# Mutating a minibinder against a Crp/Fnr family regulator

The target is a Crp/Fnr family transcriptional regulator from Actinomadura, possibly a single domain of it.

Target sequence: MYDGTFWAQMPVGVRRGLMQCGHERAFRSNEAFLCRGDKADKVLILRLGWARVVAYPSPGTSLVVHATCEGDLCGEYEALNSGRYGYDYVAGGDGVTVLSVPVRAFSGMCLKYPGALMAVLQLTANRLKQSEQLRATNDIRTRTAIVLRMLCARFGLVLNDVQTEIRLTGFTRDDLAALANTSARSLDRAISYLYAQGILLEARGVFIVDRRALWDFVGEYLPLG

Starting binder sequence: MTKYEKKLKKLLKEFLRALKEYEKAMDEYFETGSEKAYEAYKEKKEEFYKAMFKLFQLARKKL

Here is the predicted structure of the unmutated complex.
């Protein structure tokens, strides 16, 4: 059970208050549900599903910099800073359900419950670390491994008592390719490489990884510093 | 507004500014690879974590 999400860290009273002042909305797969440049007047809490976070570093170019998972926030930085959203958030998998909270209500909750602010700070630091890792690598094999680690940390099922194998379901090769910002063919080659290295143990229908091998491979790839 | 709330708003503003500057420096360094951009990136990364730590400490005291 992943208890590091914003939602999981909130007491039931805080969660009830957010639900009372917010509105749930559903979005289909590949639908952008938060758009870069729009006025940031709300914070979204991902209640179900996952989203890819897309930056546009230059004209005509897009880059997935992060995956936001259920239980976590979208747009909180820009909304709290009274700005405009800096990224597109695009629904993955089978779509998403979000809780849309007006920024004033969210800010008020952070003032009344410092634990919410602490959770936002932790989430922001984790997001920046993930974005830094993705930006630091040109190697598609390493990018694919970073994506697998991100998904396994949030959606993976530990298969044995020593936590050496993680099963990841609900993601296709196309999903991984989109998250790794690469083609299906390049992703297939990356999967073959990771399998040959003993990092991936299964890639047919489901993904099974060696947890230690995957974490060590991604952790050893810190090319800047 | 309380003393706590005034300090929190001040530190939050500083944190959000430091975050924006860090993201910009990160983008520039990873796009250009220049030594100047690398030094700015390191400086803004340190400033960001300092700002975050101040906010974290303030929030923790209230708990």
């Amino acid at each position: 059970m992943y208890d590091g999400t914003f939602w999981a860290q909130m007491p039931v009273g805080v969660r009830r208050g957010l639900m009372q002042c917010g509105h749930e909305r559903a979005f289909r797969s590949n639908e952008a549900f938060l758009c870069r440049g729009d006025k940031a007047d709300k914070v979204l809490i991902l209640r179900l599903g996952w989203a890819r976070v897309v930056a546009y570093p230059s004209p005509g170019t897009s880059l997935v910099v992060h995956a936001t998972c259920e239980g976590d926030l979208c747009g909180e930085y820009e909304a709290l800073n009274s700005g405009r959203y800096g990224y597109d958030y695009v629904a993955g998998g089978d779509g998403v359900t979000v809780l849309s909270v007006p920024v004033r209500a969210f800010s008020g909750m952070c003032l009344k419950y410092p634990g919410a602010l602490m959770a936002v700070l932790q989430l922001t630091a984790n997001r920046l670390k993930q974005s830094e890792q993705l930006r630091a690598t040109n190697d598609i094999r390493t990018r694919t491994a970073i994506v697998l680690r991100m998904l396994c940390a949030r959606f993976g099922l530990v298969l044995n008592d020593v936590q050496t194998e993680i099963r990841l379901t609900g993601f296709t090769r196309d999903d991984l390719a989109a998250l790794a910002n690469t083609s299906a063919r390049s992703l297939d080659r990356a999967i073959s490489y990771l399998y040959a290295q003993g990092i991936l143990l299964e890639a047919r229908g489901v993904f099974i990884v060696d947890r230690r091998a995957l974490w060590d491979f991604v952790g050893e790839y810190l090319p800047l510093g | 507004m309380t003393k706590y709330e005034k300090k929190l708003k001040k530190l939050l503003k500083e944190f959000l500014r430091a975050l924006k500057e860090y993201e910009k420096a990160m983008d520039e360094y990873f796009e250009t690879g220049s030594e100047k951009a690398y030094e700015a990136y390191k400086e803004k990364k340190e400033e960001f974590y300092k700002a975050m730590f101040k906010l974290f400490q303030l929030a923790r005291k209230k708990l």

All structures and binding outcomes here are predicted by computation, not measured.

## Tyrosine 4 to valine

Is it worth changing the binder's tyrosine 4 to valine?

Prediction: Probably not; binding is expected to fall. Tyr4, early in the binder's first helix, grazes the target's Leu111 and Pro114, while the shorter valine makes no lasting contact. Even light cover of this nonpolar patch seems useful. The starting design remains the running best.

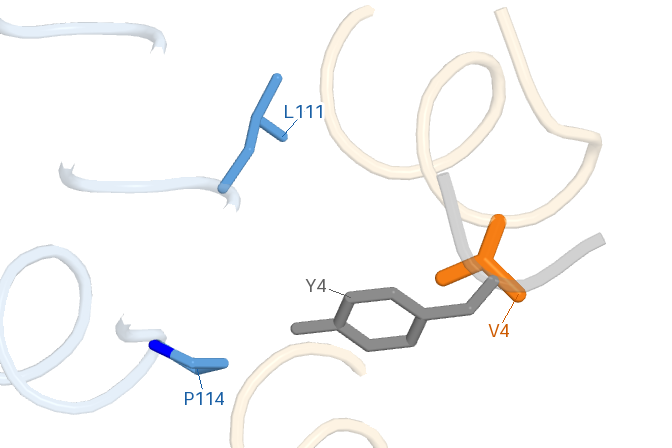
Tyrosine 4 to valine near Leu111 and Pro114, with the old side chain gray, the new one orange and target residues blue. In every panel, a dashed line is a polar contact in that particular model; the description keeps to bonds found in a majority of the models.

## Alanine 59 to tryptophan

Would changing alanine 59 to tryptophan tighten or loosen the grip on the target?

Prediction: Loosen it. Ala59, in the binder's second helix, touches the target's Met118. Tryptophan also reaches Pro114, and binder Leu12 picks up Leu117. However, binder Phe15, Met52 and Lys62 lose the target's Thr124, Leu121 and Pro114, respectively. The bulky rings may displace the surrounding packing, and Ala59 stays.

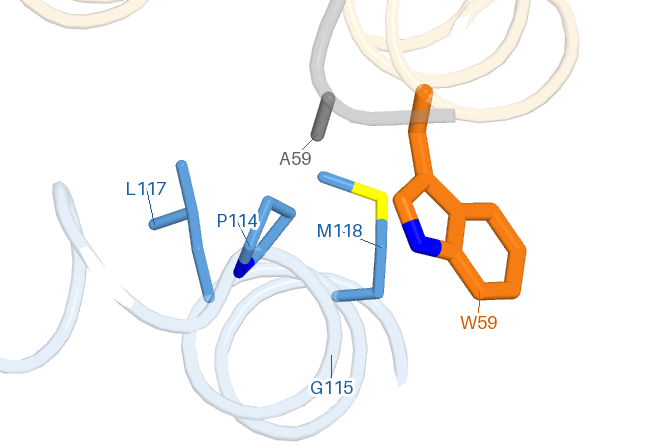
Alanine 59 to tryptophan, with target Pro114, Gly115, Leu117 and Met118.

## Glutamate 31 to aspartate

Would swapping the running best for the glutamate 31 to aspartate mutant improve binding?

Prediction: No, it is likely a lateral change. Neither acid at this first-helix position holds on to the target, so shortening the side chain probably costs little. Binder Glu5 gains contact with the target's Leu111, to no evident benefit. The mutation is not kept.

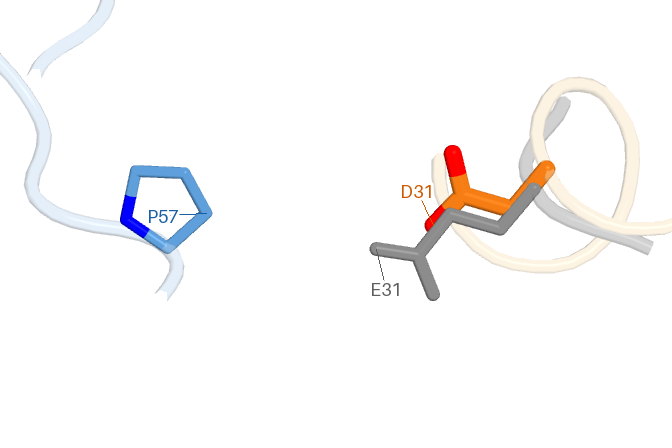
Glutamate 31 to aspartate, with target Pro57.

## Tyrosine 22 to lysine and aspartate 27 to tryptophan

What does changing tyrosine 22 to lysine and aspartate 27 to tryptophan do to the interaction?

Prediction: It loosens the modelled interaction greatly. In the binder's first helix, Tyr22 rests against the target's Leu128, and Asp27 forms a salt bridge with Arg135. The mutant cannot be placed reliably on the target, so its contacts are unknown. Losing the ring, the negative charge or both could be responsible. Both mutations are dropped.

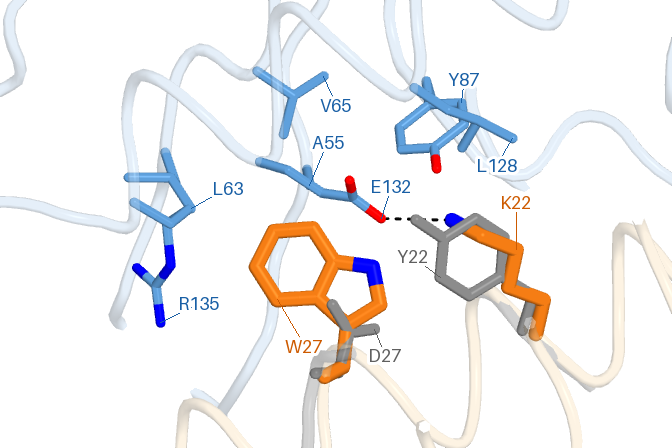
Tyrosine 22 to lysine and aspartate 27 to tryptophan, with target residues including Tyr87, Leu128, Glu132 and Arg135.

## Phenylalanine 15 to tyrosine

Does changing phenylalanine 15 to tyrosine weaken or strengthen binding?

Prediction: Neither; computed binding is steady. Phe15, midway along the binder's first helix, lies against the target's Leu121 and Thr124. Tyrosine lets go of Thr124 but keeps Leu121, which suggests that the shared ring does the useful work. The running best retains Phe15.

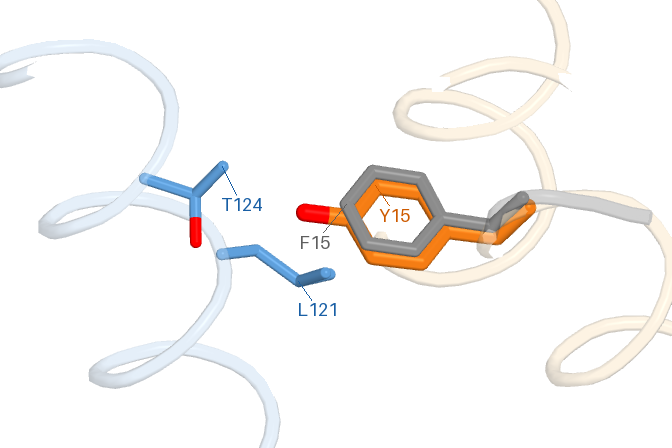
Phenylalanine 15 to tyrosine, with target Leu121 and Thr124.

## Tyrosine 22 to glutamate and phenylalanine 30 to isoleucine

Is it worth changing tyrosine 22 to glutamate and phenylalanine 30 to isoleucine?

Prediction: Probably not; binding is expected to fall sharply. These first-helix rings cover the target's Leu128 (Tyr22) and its Arg135 and Ala136 (Phe30). Without them, no dependable binding arrangement emerges. A charged residue has now replaced Tyr22 twice and may be a poor neighbor for Leu128, but each time a second mutation shares the suspicion. Neither mutation is kept.

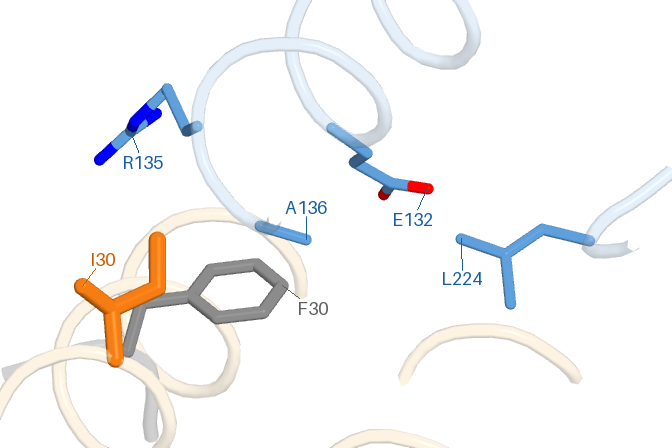
Phenylalanine 30 to isoleucine, with target Glu132, Arg135, Ala136 and Leu224.

## Methionine 26 to arginine

Would changing methionine 26 to arginine tighten or loosen the grip?

Prediction: Loosen it. Met26, in the binder's first helix, nestles against the target's Glu132 and Arg135. Arginine could in principle pair with Glu132, but it forms no persistent contact, and binder Phe30 loses the target's Ala136. Repulsion from Arg135 may make a positive charge less suitable than a neutral chain. Met26 stays.

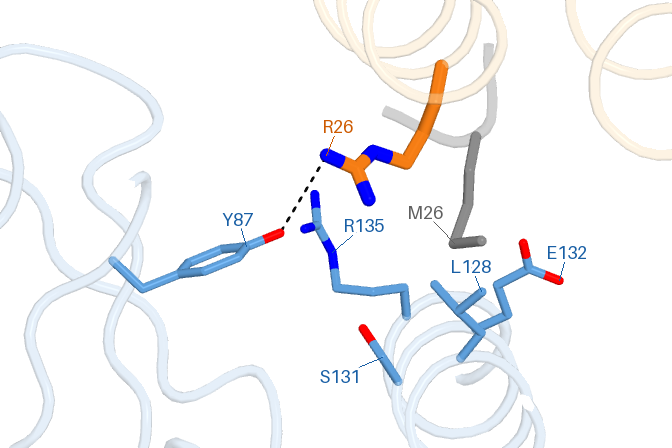
Methionine 26 to arginine, with target Tyr87, Leu128, Ser131, Glu132 and Arg135.

## Methionine 52 to glutamine

Would the methionine 52 to glutamine mutant improve on the running best?

Prediction: No, a setback is expected. From the binder's second helix, Met52 presses against the target's Leu121 and Ala125, which glutamine only brushes. The side chains are similar in length, so the polar amide is the likely mismatch with this greasy surface. Binder Glu23 gains contact with the target's Tyr87, but that does not compensate, and Met52 stays.

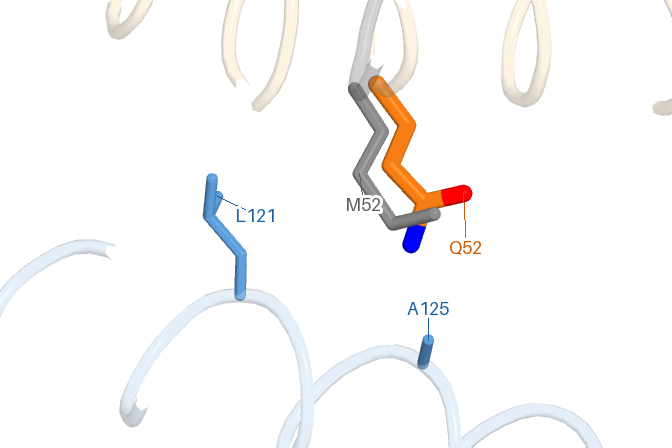
Methionine 52 to glutamine, with target Leu121 and Ala125.

## Alanine 59 to leucine

What does changing alanine 59 to leucine do to the interaction?

Prediction: It tightens the modelled interaction. Where alanine meets only the target's Met118, leucine also reaches Pro114 and Leu117. It appears to fill this nonpolar space without the losses that accompany tryptophan. This mutant becomes the running best, and Leu59 is carried forward.

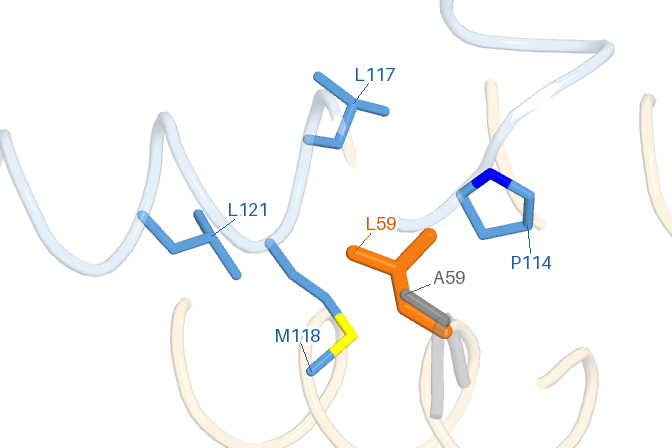
Alanine 59 to leucine, with target Pro114, Leu117, Met118 and Leu121.

## Leucine 16 to methionine

Does changing leucine 16 to methionine weaken or strengthen binding?

Prediction: It weakens computed binding. Either residue at this first-helix position touches the target's Tyr77, Leu80 and Asn81, so the contacts do not explain the drop. Branched leucine may simply fit more snugly than flexible methionine. Leu16 stays.

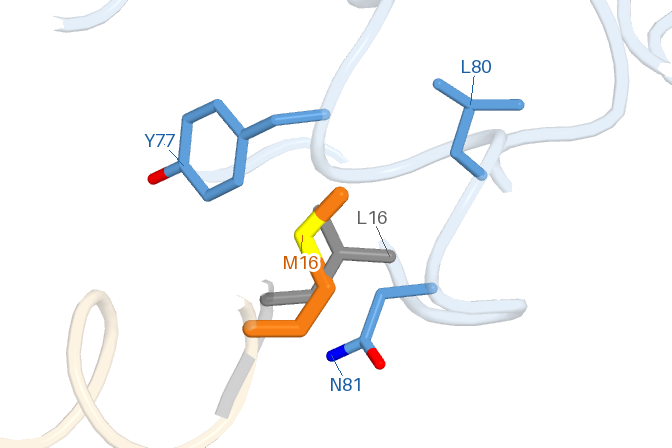
Leucine 16 to methionine, with target Tyr77, Leu80 and Asn81.

## Aspartate 27 to asparagine

Is it worth changing aspartate 27 to asparagine?

Prediction: Not for binding; no real change is expected. The salt bridge to the target's Arg135 becomes a hydrogen bond. Binder Met26 also loses contact with Arg135, and binder Glu23 loses a salt bridge to the target's Arg127. A neutral polar partner for Arg135 thus seems sufficient, though the running best keeps Asp27.

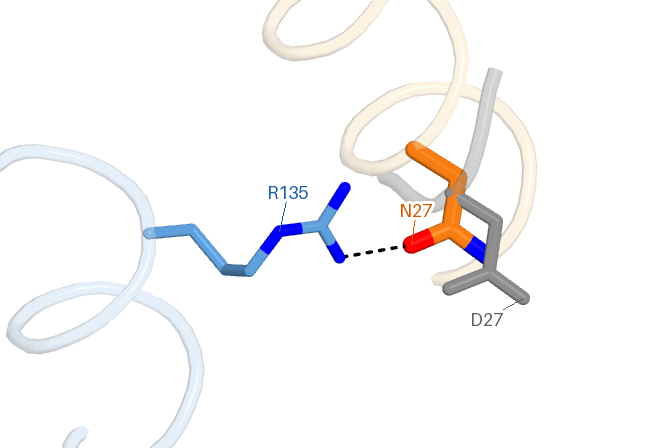
Aspartate 27 to asparagine, with target Arg135.

## Lysine 45 to phenylalanine and leucine 63 to tyrosine

Would changing lysine 45 to phenylalanine and leucine 63 to tyrosine tighten or loosen the grip?

Prediction: Loosen it, by a wide margin. Lys45, in the binder's second helix, forms a salt bridge with the target's Glu132, while the terminal Leu63 leans on Pro114 and Met118. The mutant has no trustworthy position on the target. Phenylalanine cannot replace the charge pairing, and tyrosine may crowd the chain's end, but their effects cannot be separated. Both are dropped.

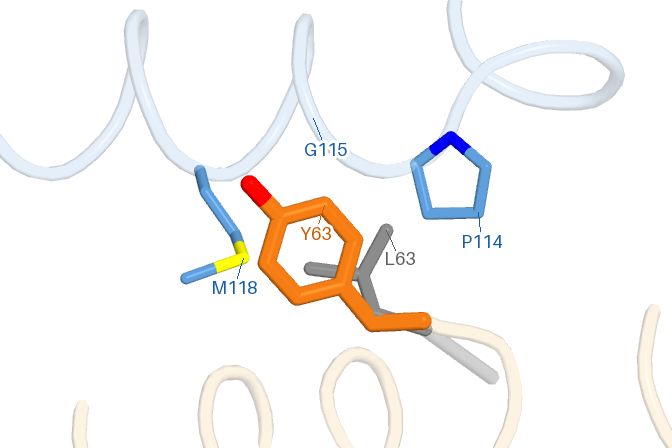
Leucine 63 to tyrosine, with target Pro114, Gly115 and Met118.

## Phenylalanine 56 to leucine and leucine 59 to valine

Would the mutant combining phenylalanine 56 to leucine and leucine 59 to valine improve on the running best?

Prediction: No, a setback is expected. In the binder's second helix, Leu56 keeps Phe56's contact with the target's Met118 and adds Leu121. Val59 meets Pro114, Leu117 and Met118, as leucine does. These contacts do not account for the decline, though smaller side chains may fill the space less fully, and valine is less favorable in helices. Neither mutation is kept.

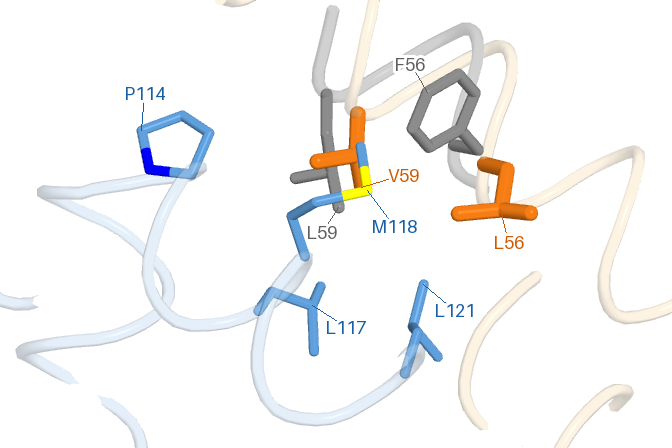
Phenylalanine 56 to leucine and leucine 59 to valine, with target Pro114, Leu117, Met118 and Leu121.

## Leucine 16 to tyrosine and leucine 59 to phenylalanine

What does changing leucine 16 to tyrosine and leucine 59 to phenylalanine do to the interaction?

Prediction: It loosens the modelled interaction severely. Tyr16 keeps the target's Asn81 but loses Tyr77 and Leu80. Phe59 keeps Leu117 and Met118 but trades Pro114 for Leu121, and binder Leu63 loses Pro114 too. Binder Leu12 gains the target's Leu117, and binder Glu23 hydrogen-bonds to Tyr77, without rescuing the mutant. Either ring, or both, may be too large for its site, and both leucines stay.

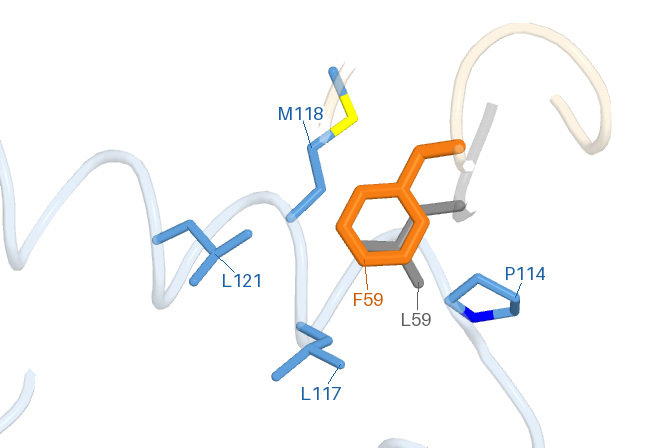
Leucine 59 to phenylalanine, with target Pro114, Leu117, Met118 and Leu121.

## Leucine 59 to glutamate and lysine 62 to arginine

Does changing leucine 59 to glutamate and lysine 62 to arginine weaken or strengthen binding?

Prediction: It weakens computed binding substantially. Glu59 retains the target's Met118 but gives up Pro114 and Leu117. Near the end of the same helix, Arg62 touches Pro114 just as lysine does. Binder Glu23 also loses its salt bridge to the target's Arg127. A charge in the nonpolar site at 59 is the likelier cause, although it is not tested alone. Both mutations are dropped.

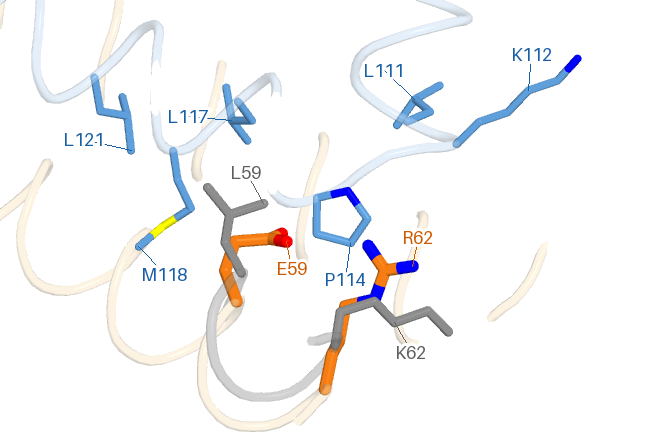
Leucine 59 to glutamate and lysine 62 to arginine, with target residues including Pro114, Leu117 and Met118.

## Leucine 19 to tyrosine and leucine 55 to methionine

Is it worth changing leucine 19 to tyrosine and leucine 55 to methionine?

Prediction: Not for binding; little change is expected. In the binder's first helix, Tyr19 preserves leucine's contacts with the target's Tyr77, Thr124 and Leu128. In the second, Met55 keeps the target's Leu121 and adds Leu117. Binder Phe48 gains the target's Ala125, while binder Glu23 and Met26 lose Arg127 and Arg135, respectively. The gains and losses may cancel, and the running best is unchanged.

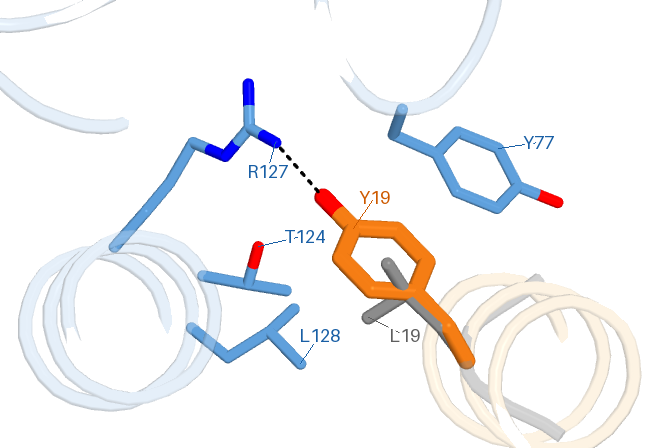
Leucine 19 to tyrosine, with target Tyr77, Thr124, Arg127 and Leu128.

## Leucine 8 to tyrosine and tyrosine 49 to tryptophan

Would changing leucine 8 to tyrosine and tyrosine 49 to tryptophan tighten or loosen the grip?

Prediction: Tighten it considerably. In the binder's first helix, Tyr8 keeps leucine's contacts with the target's Leu111 and Leu117 and extends to Cys110. In the second, Tyr49 only skims the target's Lys129, whereas Trp49 settles against Ala125. Binder Leu12 and Leu55 both gain the target's Leu117. The larger side chains probably cover more nonpolar surface, though neither can be credited alone. Both are carried into the new running best.

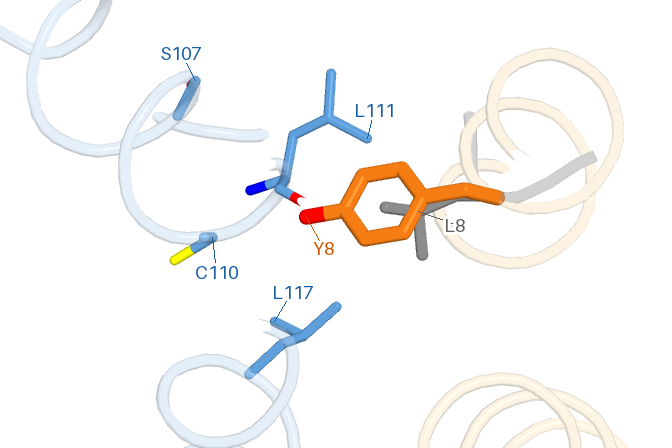
Leucine 8 to tyrosine, with target Ser107, Cys110, Leu111 and Leu117.

## The final design

The best design overall combines leucine 8 to tyrosine, tyrosine 49 to tryptophan and alanine 59 to leucine. Its interface is modelled with confidence, and it is predicted to bind far better than the starting design.

Final binder sequence: MTKYEKKYKKLLKEFLRALKEYEKAMDEYFETGSEKAYEAYKEKKEEFWKAMFKLFQLLRKKL

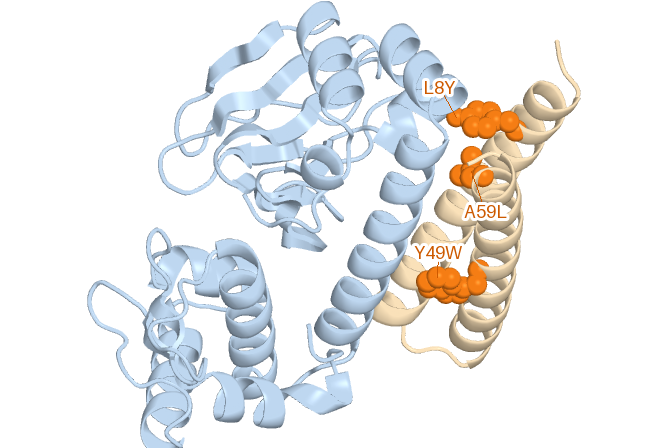
The final complex, with the target pale blue, the binder pale orange and the side chains that differ from the start as orange spheres.

## What this target wants from a binder

The predictions favor two helices covering the target's largely nonpolar stretch from Cys110 to Leu128. Binder Tyr8, Leu12, Phe15, Leu19 and Tyr22 line it from one helix, and Phe48, Trp49, Met52, Leu55, Phe56 and Leu59 from the other. Leucine is the preferred residue at 59, and also at 16, facing the target's Tyr77, Leu80 and Asn81. Tyr8 and Trp49 are favored as a pair, and position 15 accepts phenylalanine or tyrosine.

Around the target's Glu132 and Arg135, the models favor mixed chemistry. Binder Tyr22, Tyr41 and Lys45 offer hydrogen bonds or a positive charge to Glu132, while aspartate or asparagine at 27 partners Arg135. Binder Met26 and Phe30 supply neutral packing alongside.

The predictions argue against valine at 4, methionine at 16, arginine at 26, glutamine at 52 and tryptophan at 59. With less certainty, since these mutations come in pairs, they also discourage a charge at 22 or 59, tyrosine at 16 and removal of the Lys45 salt bridge.